# Interface variants of a minibinder against a Shimia DUF2147 protein

The starting design was a 66-residue helical minibinder directed at a DUF2147 domain-containing protein from Shimia.

Target sequence: MKQILGVVAFGMTVMSGVSAYAEALNCTFPNQKIDGWIRGQVFLKPDGAGAYTVYDSLINQKHGGPIAARVSADNDKRLTVKWTLKRIELRHGDAPRVDYTLNYLKRDGSATINAQAPELNDYNKSSFAGGTFGARGSCQAK

Starting binder sequence: WEISFTKPERMAAILIDKTFSAGGSKENLERVHRALLREYRGDPEAREALREAARKLAPTIERREQ

Folding the sequences together gives this model.
Amino acid sequence: MKQILGVVAFGMTVMSGVSAYAEALNCTFPNQKIDGWIRGQVFLKPDGAGAYTVYDSLINQKHGGPIAARVSADNDKRLTVKWTLKRIELRHGDAPRVDYTLNYLKRDGSATINAQAPELNDYNKSSFAGGTFGARGSCQAK
Amino acid sequence: WEISFTKPERMAAILIDKTFSAGGSKENLERVHRALLREYRGDPEAREALREAARKLAPTIERREQ
Repeated sequence: MKQILGVVAFGMTVMSGVSAYAEALNCTFPNQKIDGWIRGQVFLKPDGAGAYTVYDSLINQKHGGPIAARVSADNDKRLTVKWTLKRIELRHGDAPRVDYTLNYLKRDGSATINAQAPELNDYNKSSFAGGTFGARGSCQAK
Repeated sequence: WEISFTKPERMAAILIDKTFSAGGSKENLERVHRALLREYRGDPEAREALREAARKLAPTIERREQ
């Protein structure tokens, strides 16, 4: 008569957790010119209150450091953040406002960024193709 | 349409972009900063702009690593 003793019953209950901590993101958008509207490197840091600060070299030029980004979506699939820069000087004009949107897909790390200037002051009346700039890239959690 | 950077702003942009391209760590900042100082060794204004940019960037790097 043989008894098979039940074996190791282990429940490794992974404690729930959706981590309360959002991770900082280092985002790369390749092939950007130094004087372009889209920076090749954009950094997002959680602010501890469910939003982010954003930093890149153009933000540095306008603000000297990170600024608050607005979160328009943050779920298990996507993070979307937005920010605005004002009074951007251009070679032959200026943009009173440039609106940025960064989308990050958590599944594969892919990202997009768009810059839109709703108003352009053109010292020579030149036109602007499409009125937006965009790029595709990726973010790495850090 | 090109952004109009002053020389100090351009140097800061180069430092920031290269530092984060390398990984965005404190060690990356230090190495990139040294390399740029060598590259601009004949340009005191660029070197001063790089030193100021590195000083200002360090807190942002530090907060990222927390």

The binder met the target through three segments. Its N-terminal loop, W1 to F5, formed backbone hydrogen bonds with target D35, W37, E89 and R91. Helix 1 crossed a partly polar surface around target R39, S57 and Q61, and helix 3 lay against target F43, K45 and Y55. All structures and binding effects described here came from calculation, and none from experiment. Each mutant was built from, and compared with, the best design up to that point, termed the reference.

## I3→H and E9→S

The mutant combining I3→H and E9→S was a far poorer predicted binder. Binder I3 had nestled among target W37, L58 and I88, while E9 in helix 1 hydrogen-bonded to target Q61. No reliable pose emerged. A polar imidazole probably suited the hydrophobic site badly, although the two changes were not separated.

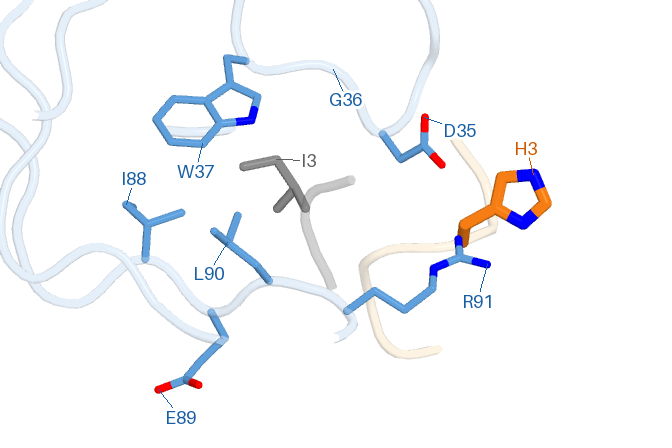
I3→H overlaid on the earlier pose near target W37, I88 and L90, with the old side chain gray, the new one orange and target residues blue. The close-ups each come from a single predicted structure, whose polar contacts are dashed; the discussion ignores those that don't recur across predictions.

## E9→I and L57→V

Together, E9→I and L57→V were predicted to destabilize the complex severely. Isoleucine could not reproduce the hydrogen bond to target Q61, and valine shortened a helix 3 side chain that had rested on target Y55. Either loss might have mattered, but the mutant could not be placed with confidence.

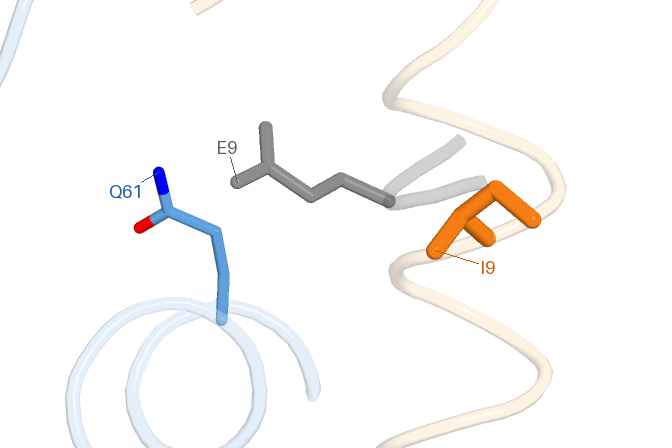
E9→I superimposed on the earlier pose beside target Q61.

## I16→K and S21→N

The helix 1 changes I16→K and S21→N were expected to hurt binding greatly. Binder I16 had contacted target Y55, S57 and N60, and binder S21 had adjoined target Q41. Partial burial of a charge or crowding by the larger amide was plausible, though the pose was too uncertain to tell.

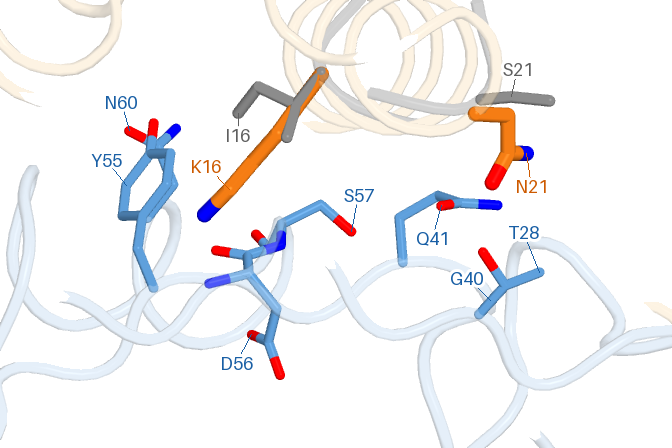
I16→K and S21→N laid over the earlier pose, with target Q41, Y55, S57 and N60.

## A13→R

On its own, A13→R was predicted to diminish binding sharply. This helix 1 alanine had only grazed target I34, R39 and S57. The mutant had no dependable pose, but a long cationic side chain may have been both crowded here and repelled by target R39.

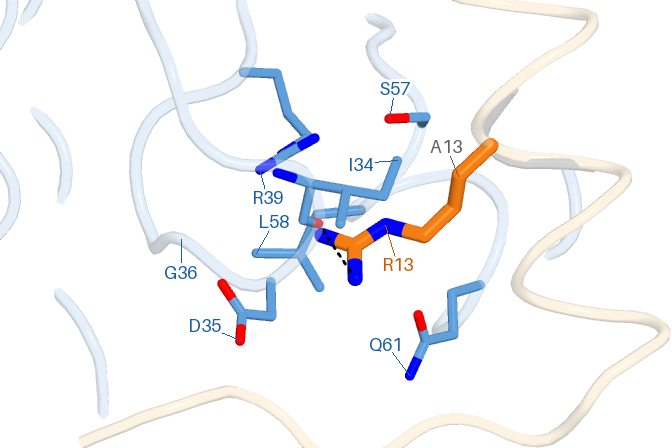
A13→R amid target I34, R39, S57, L58 and Q61.

## A13→Y and D17→H

Pairing A13→Y with D17→H gave a much poorer predicted binder. Binder D17 had tied helix 1 down through a salt bridge to target R39 and a hydrogen bond to target S57. The mutant's placement was unresolved, and loss of the carboxylate could not be distinguished from any cost of the bulky tyrosine.

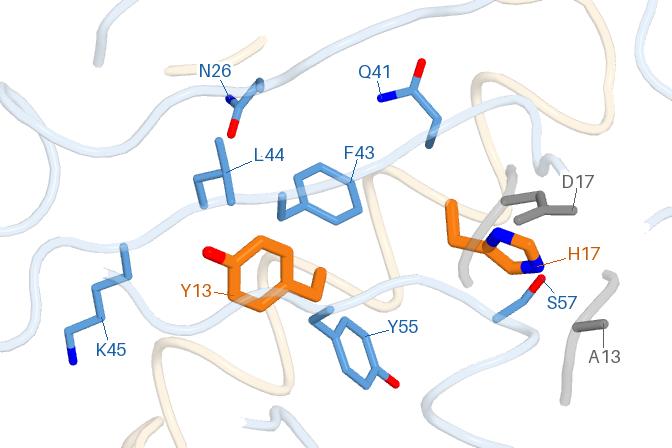
D17→H and A13→Y, shown with target Q41, F43, Y55 and S57.

## E2→W

A large predicted destabilization followed from E2→W. In the binder's loop, E2 had formed both a salt bridge and a backbone hydrogen bond with target R91, while lying near the like-charged target D35. The bulky indole may have disturbed the seating of the loop, but without a trustworthy pose the cause remained open.

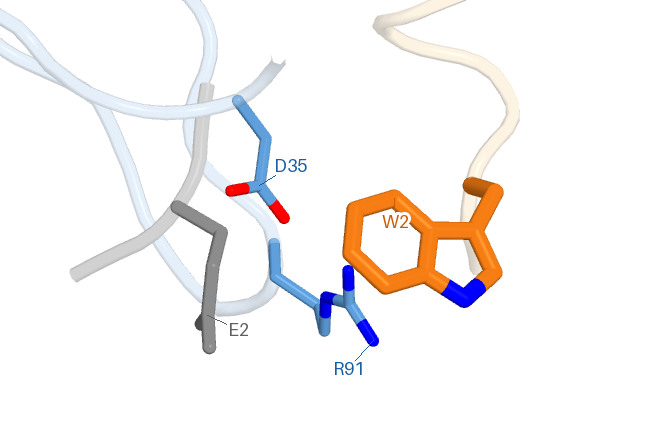
E2→W mapped onto the earlier pose beside target D35 and R91.

## A13→H and R64→L

The changes A13→H and R64→L were predicted to boost binding greatly, and this mutant became the reference. Where alanine had made little contact, binder H13 hydrogen-bonded to target R39, S57 and Q61 and lay against target I34 and L58. Its compact ring, able to donate and accept hydrogen bonds, seemed well matched to this site.

In helix 3, R64 had touched target F43 and K142, whereas L64 met target F43, K45, Y55 and P66, removing a positive charge from the vicinity of lysines. Either change could have driven the gain, which came despite loss of the salt bridge between binder E2 and target R91.

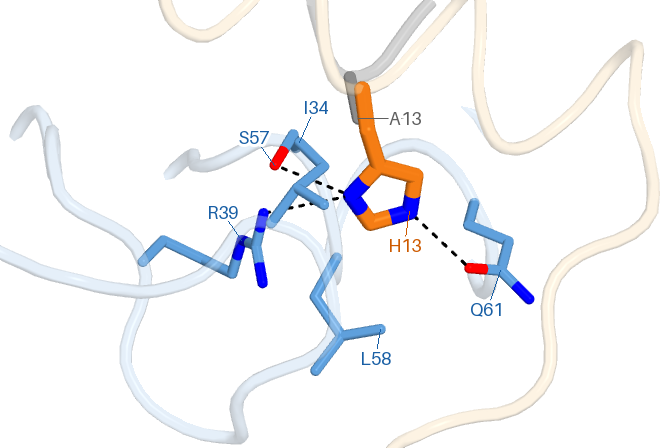
A13→H among target I34, R39, S57, L58 and Q61.

## S4→D and L64→Y

With S4→D and L64→Y, the design was a far poorer predicted binder. Binder D4 kept the contacts of serine but brought a negative charge toward target E89. Binder Y64 retained target F43, K45 and Y55, yet both it and binder T60 lost contact with target P66. Repulsion at the loop or a poorer fit of helix 3 could have been responsible.

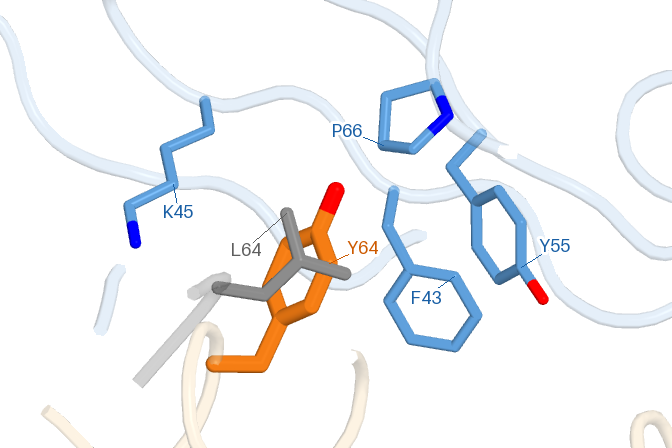
L64→Y with target F43, K45, Y55 and P66.

## E9→R and F20→D

Introducing E9→R and F20→D was expected to hurt binding severely. In helix 1, E9 had touched target Q61, and F20 had covered target Q41, F43 and Y55. No credible pose was obtained. A carboxylate would probably be costly against that aromatic surface, although the charge reversal at binder position 9 may also have contributed.

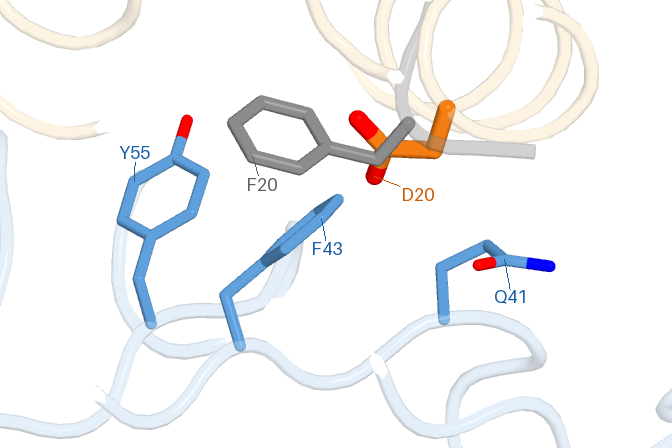
F20→D with target Q41, F43 and Y55.

## S4→R and T60→I

The combination of S4→R and T60→I was predicted to stabilize the complex, and both changes were carried forward. Binder R4 preserved the backbone hydrogen bond to target E89 and offered a complementary charge. Binder I60 contacted target Y55 and P66, as threonine had, but with a wholly nonpolar side chain. The contacts changed little, so both explanations remained inferences.

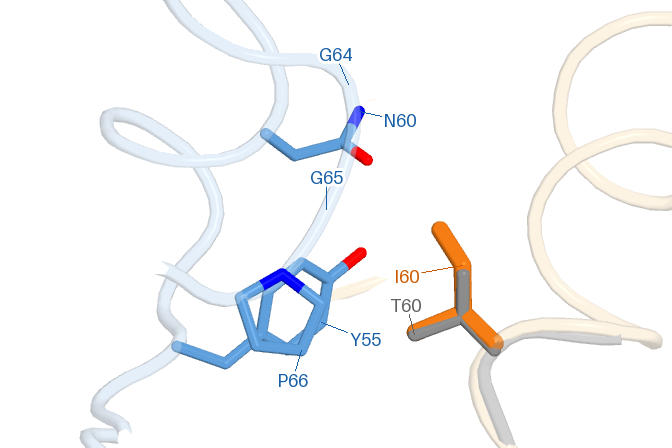
T60→I near target Y55, N60 and P66.

## H13→E

The single change H13→E produced a poorer predicted binder. Glutamate formed a salt bridge with target R39 but gave up histidine's hydrogen bonds to target S57 and Q61 and its contact with target L58. Binder D17 also lost its own bridge to that arginine, suggesting that the new ion pair merely displaced an existing one.

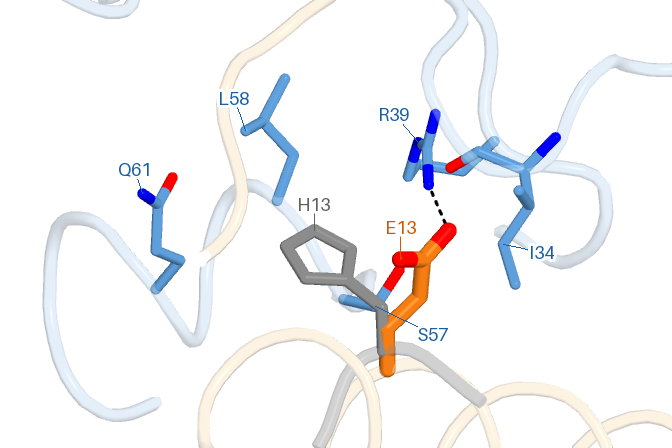
H13→E beside target R39, S57, L58 and Q61.

## E2→M

Predicted binding was essentially unchanged by E2→M, which was not retained. Methionine gave up the salt bridge to target R91, present again in this reference, but lay along that arginine and kept the backbone hydrogen bond. Relief of repulsion from target D35, and a new bridge from binder R4 to target E89, may have compensated.

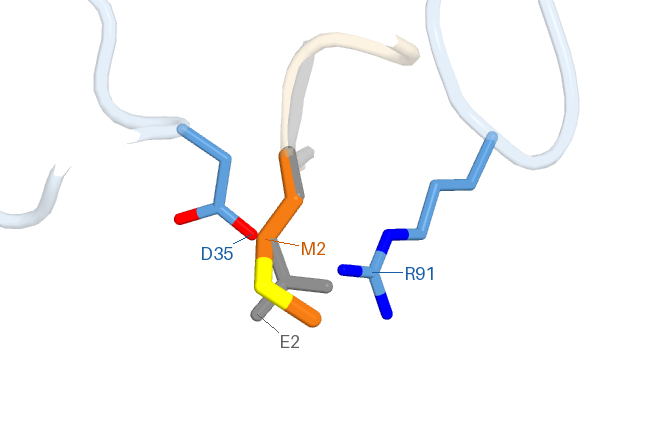
E2→M next to target D35 and R91.

## I3→V and Q66→M

The pair I3→V and Q66→M was predicted to diminish binding. Binder V3 still reached target W37 and I88 but no longer met target G36 or L58. At the binder's C terminus, both glutamine and methionine only brushed target K45. Incomplete filling of the hydrophobic site was thus the likelier cause, though it was not isolated.

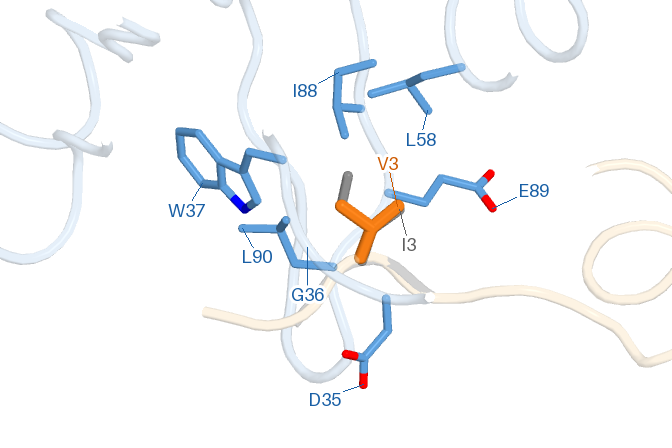
I3→V among target G36, W37, L58 and I88.

## F20→Y and I60→Q

Making F20→Y and I60→Q together was predicted to destabilize the complex greatly. Binder Y20 kept the packing partners of phenylalanine, but the backbone hydrogen bond to target N26 disappeared. Binder Q60 exchanged contacts with target Y55 and P66 for a hydrogen bond to the backbone of target G64, and binder L57 also left target Y55. Added polarity appeared to suit this patch poorly, whichever change dominated.

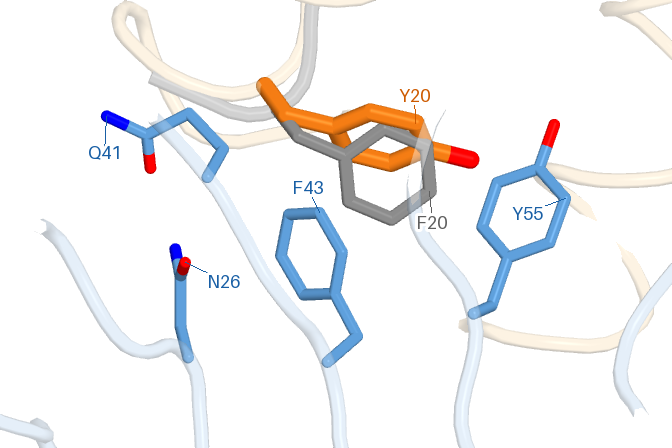
F20→Y with target N26, Q41, F43 and Y55.

## S21→A

The S21→A mutant was a better predicted binder and became the reference. Alanine touched target Q41 just as serine had, and binder L64 regained contact with target K45. The local contacts did not explain the gain, which may have reflected alanine's greater helix propensity or removal of a hydroxyl that had no hydrogen-bond partner on the target.

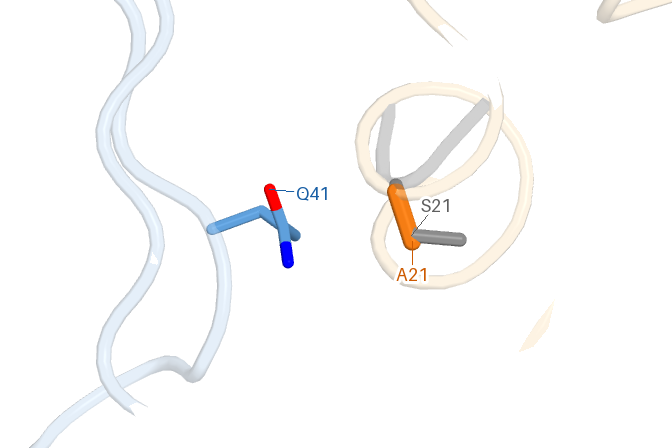
S21→A beside target Q41.

## E2→R and D17→Q

Jointly, E2→R and D17→Q were expected neither to help nor to hurt, and the reference stood. Binder R2 traded salt bridges with target K33 and R91 for one with target D35. Binder Q17 lost the links to target R39 and S57 but hydrogen-bonded to the backbone of target G40. These exchanges may have balanced out.

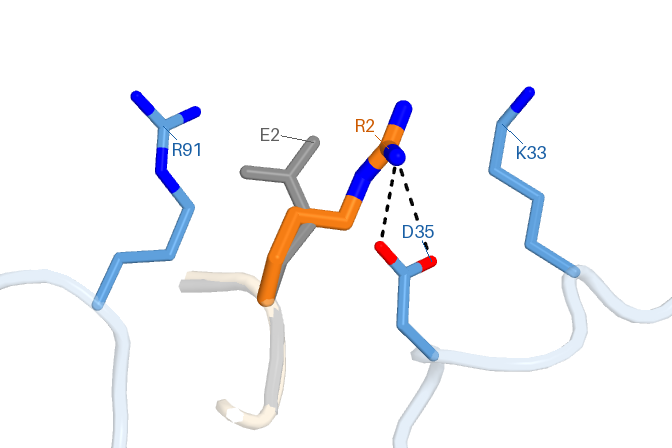
E2→R with target K33, D35 and R91.

## E2→Y

The change E2→Y gave a comparable predicted binder and was not kept. Tyrosine forfeited the salt bridges but lay against target D35 and R91, with the backbone hydrogen bond intact. Neither loss of charge nor aromatic character alone therefore seemed to explain the earlier tryptophan result.

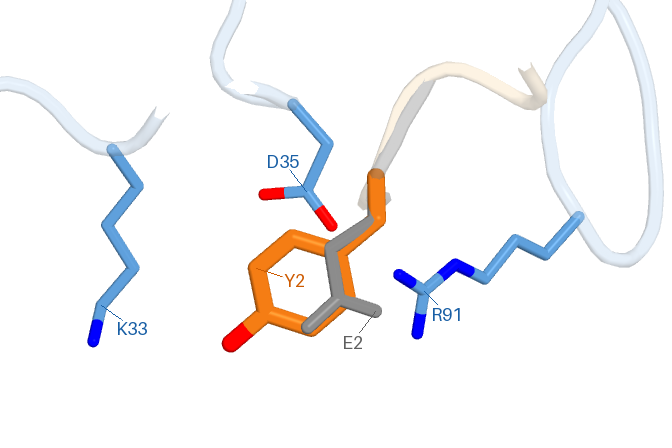
E2→Y near target K33, D35 and R91.

## F5→R

With F5→R, the predicted stability of the complex stayed about level, and the reference was retained. In the binder's loop, F5 had contacted target D35 and Q61. Arginine kept the former contact and hydrogen-bonded to the backbone of target I34, a gain perhaps offset by its proximity to target R39.

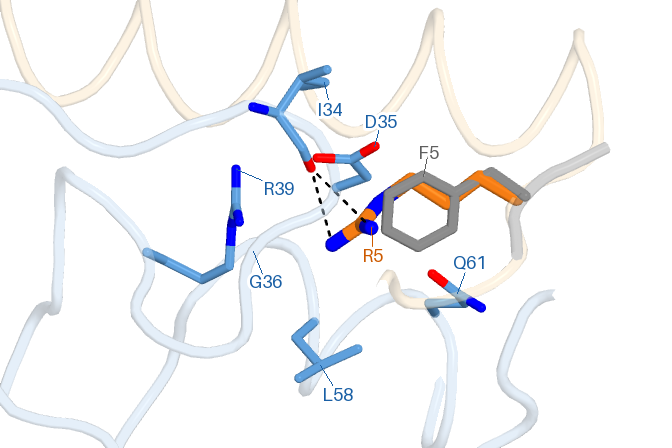
F5→R amid target I34, D35, R39 and Q61.

## E2→Q

The change E2→Q made no appreciable difference to predicted binding and was not carried forward. Glutamine replaced the salt bridges with a hydrogen bond to target R91 and preserved the backbone pairing, again suggesting that the main chain mattered more here than charge.

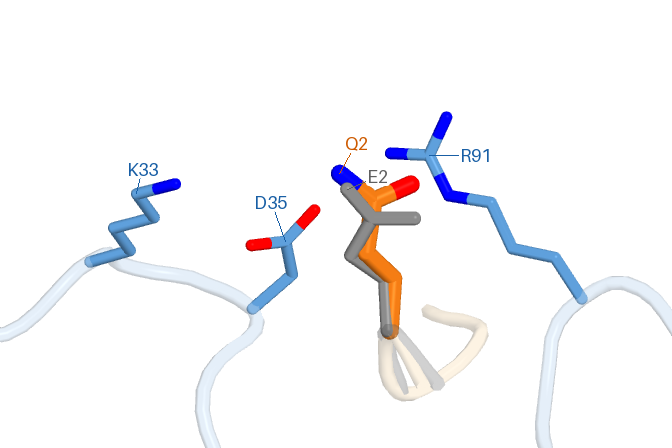
E2→Q alongside target K33, D35 and R91.

## The resulting design and the target's preferences

The best design of the series carried S4→R, A13→H, S21→A, T60→I and R64→L. It was a far better predicted binder than the starting design, and its interface was modelled with confidence.

Final binder sequence: WEIRFTKPERMAHILIDKTFAAGGSKENLERVHRALLREYRGDPEAREALREAARKLAPIIERLEQ

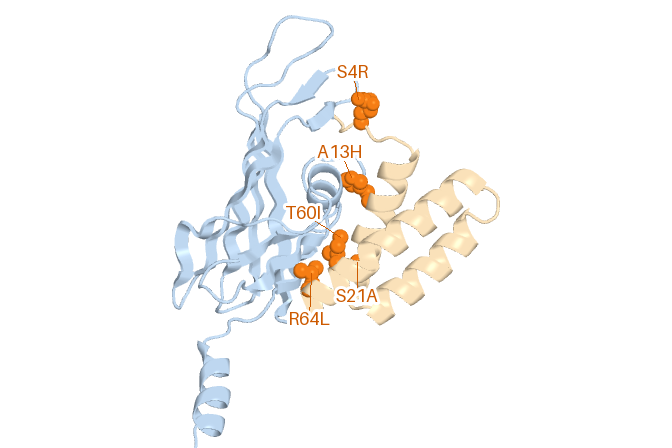
The final complex, with the target pale blue, the binder pale orange and side chains that differ from the start as orange spheres.

In the binder's N-terminal loop, the predictions favored intact backbone pairing, with isoleucine at position 3 filling the site lined by target W37, L58 and I88. Binder W1 also made hydrophobic contacts but was never varied. Arginine at position 4, which bridged to target E89 in the final model, appeared preferable to aspartate. Position 2 tolerated varied side chains, though not tryptophan, and position 5 accepted phenylalanine or arginine.

Along helix 1, the models favored histidine at position 13, bonded to target R39, S57 and Q61, over glutamate or arginine, and alanine over serine at position 21. Binder D17 supported the same polar network, although glutamine was tolerated in one pairing. Every mutant lacking binder E9 fared badly, but each carried a second change.

Around target F43, Y55 and P66, the predictions favored nonpolar side chains: binder I16, F20, L57, I60 and L64. Because these positions were varied only in double mutants, the evidence described the patch better than any one residue. It pointed toward close hydrophobic coverage of this surface and away from added charge, added polarity or a mismatch in size.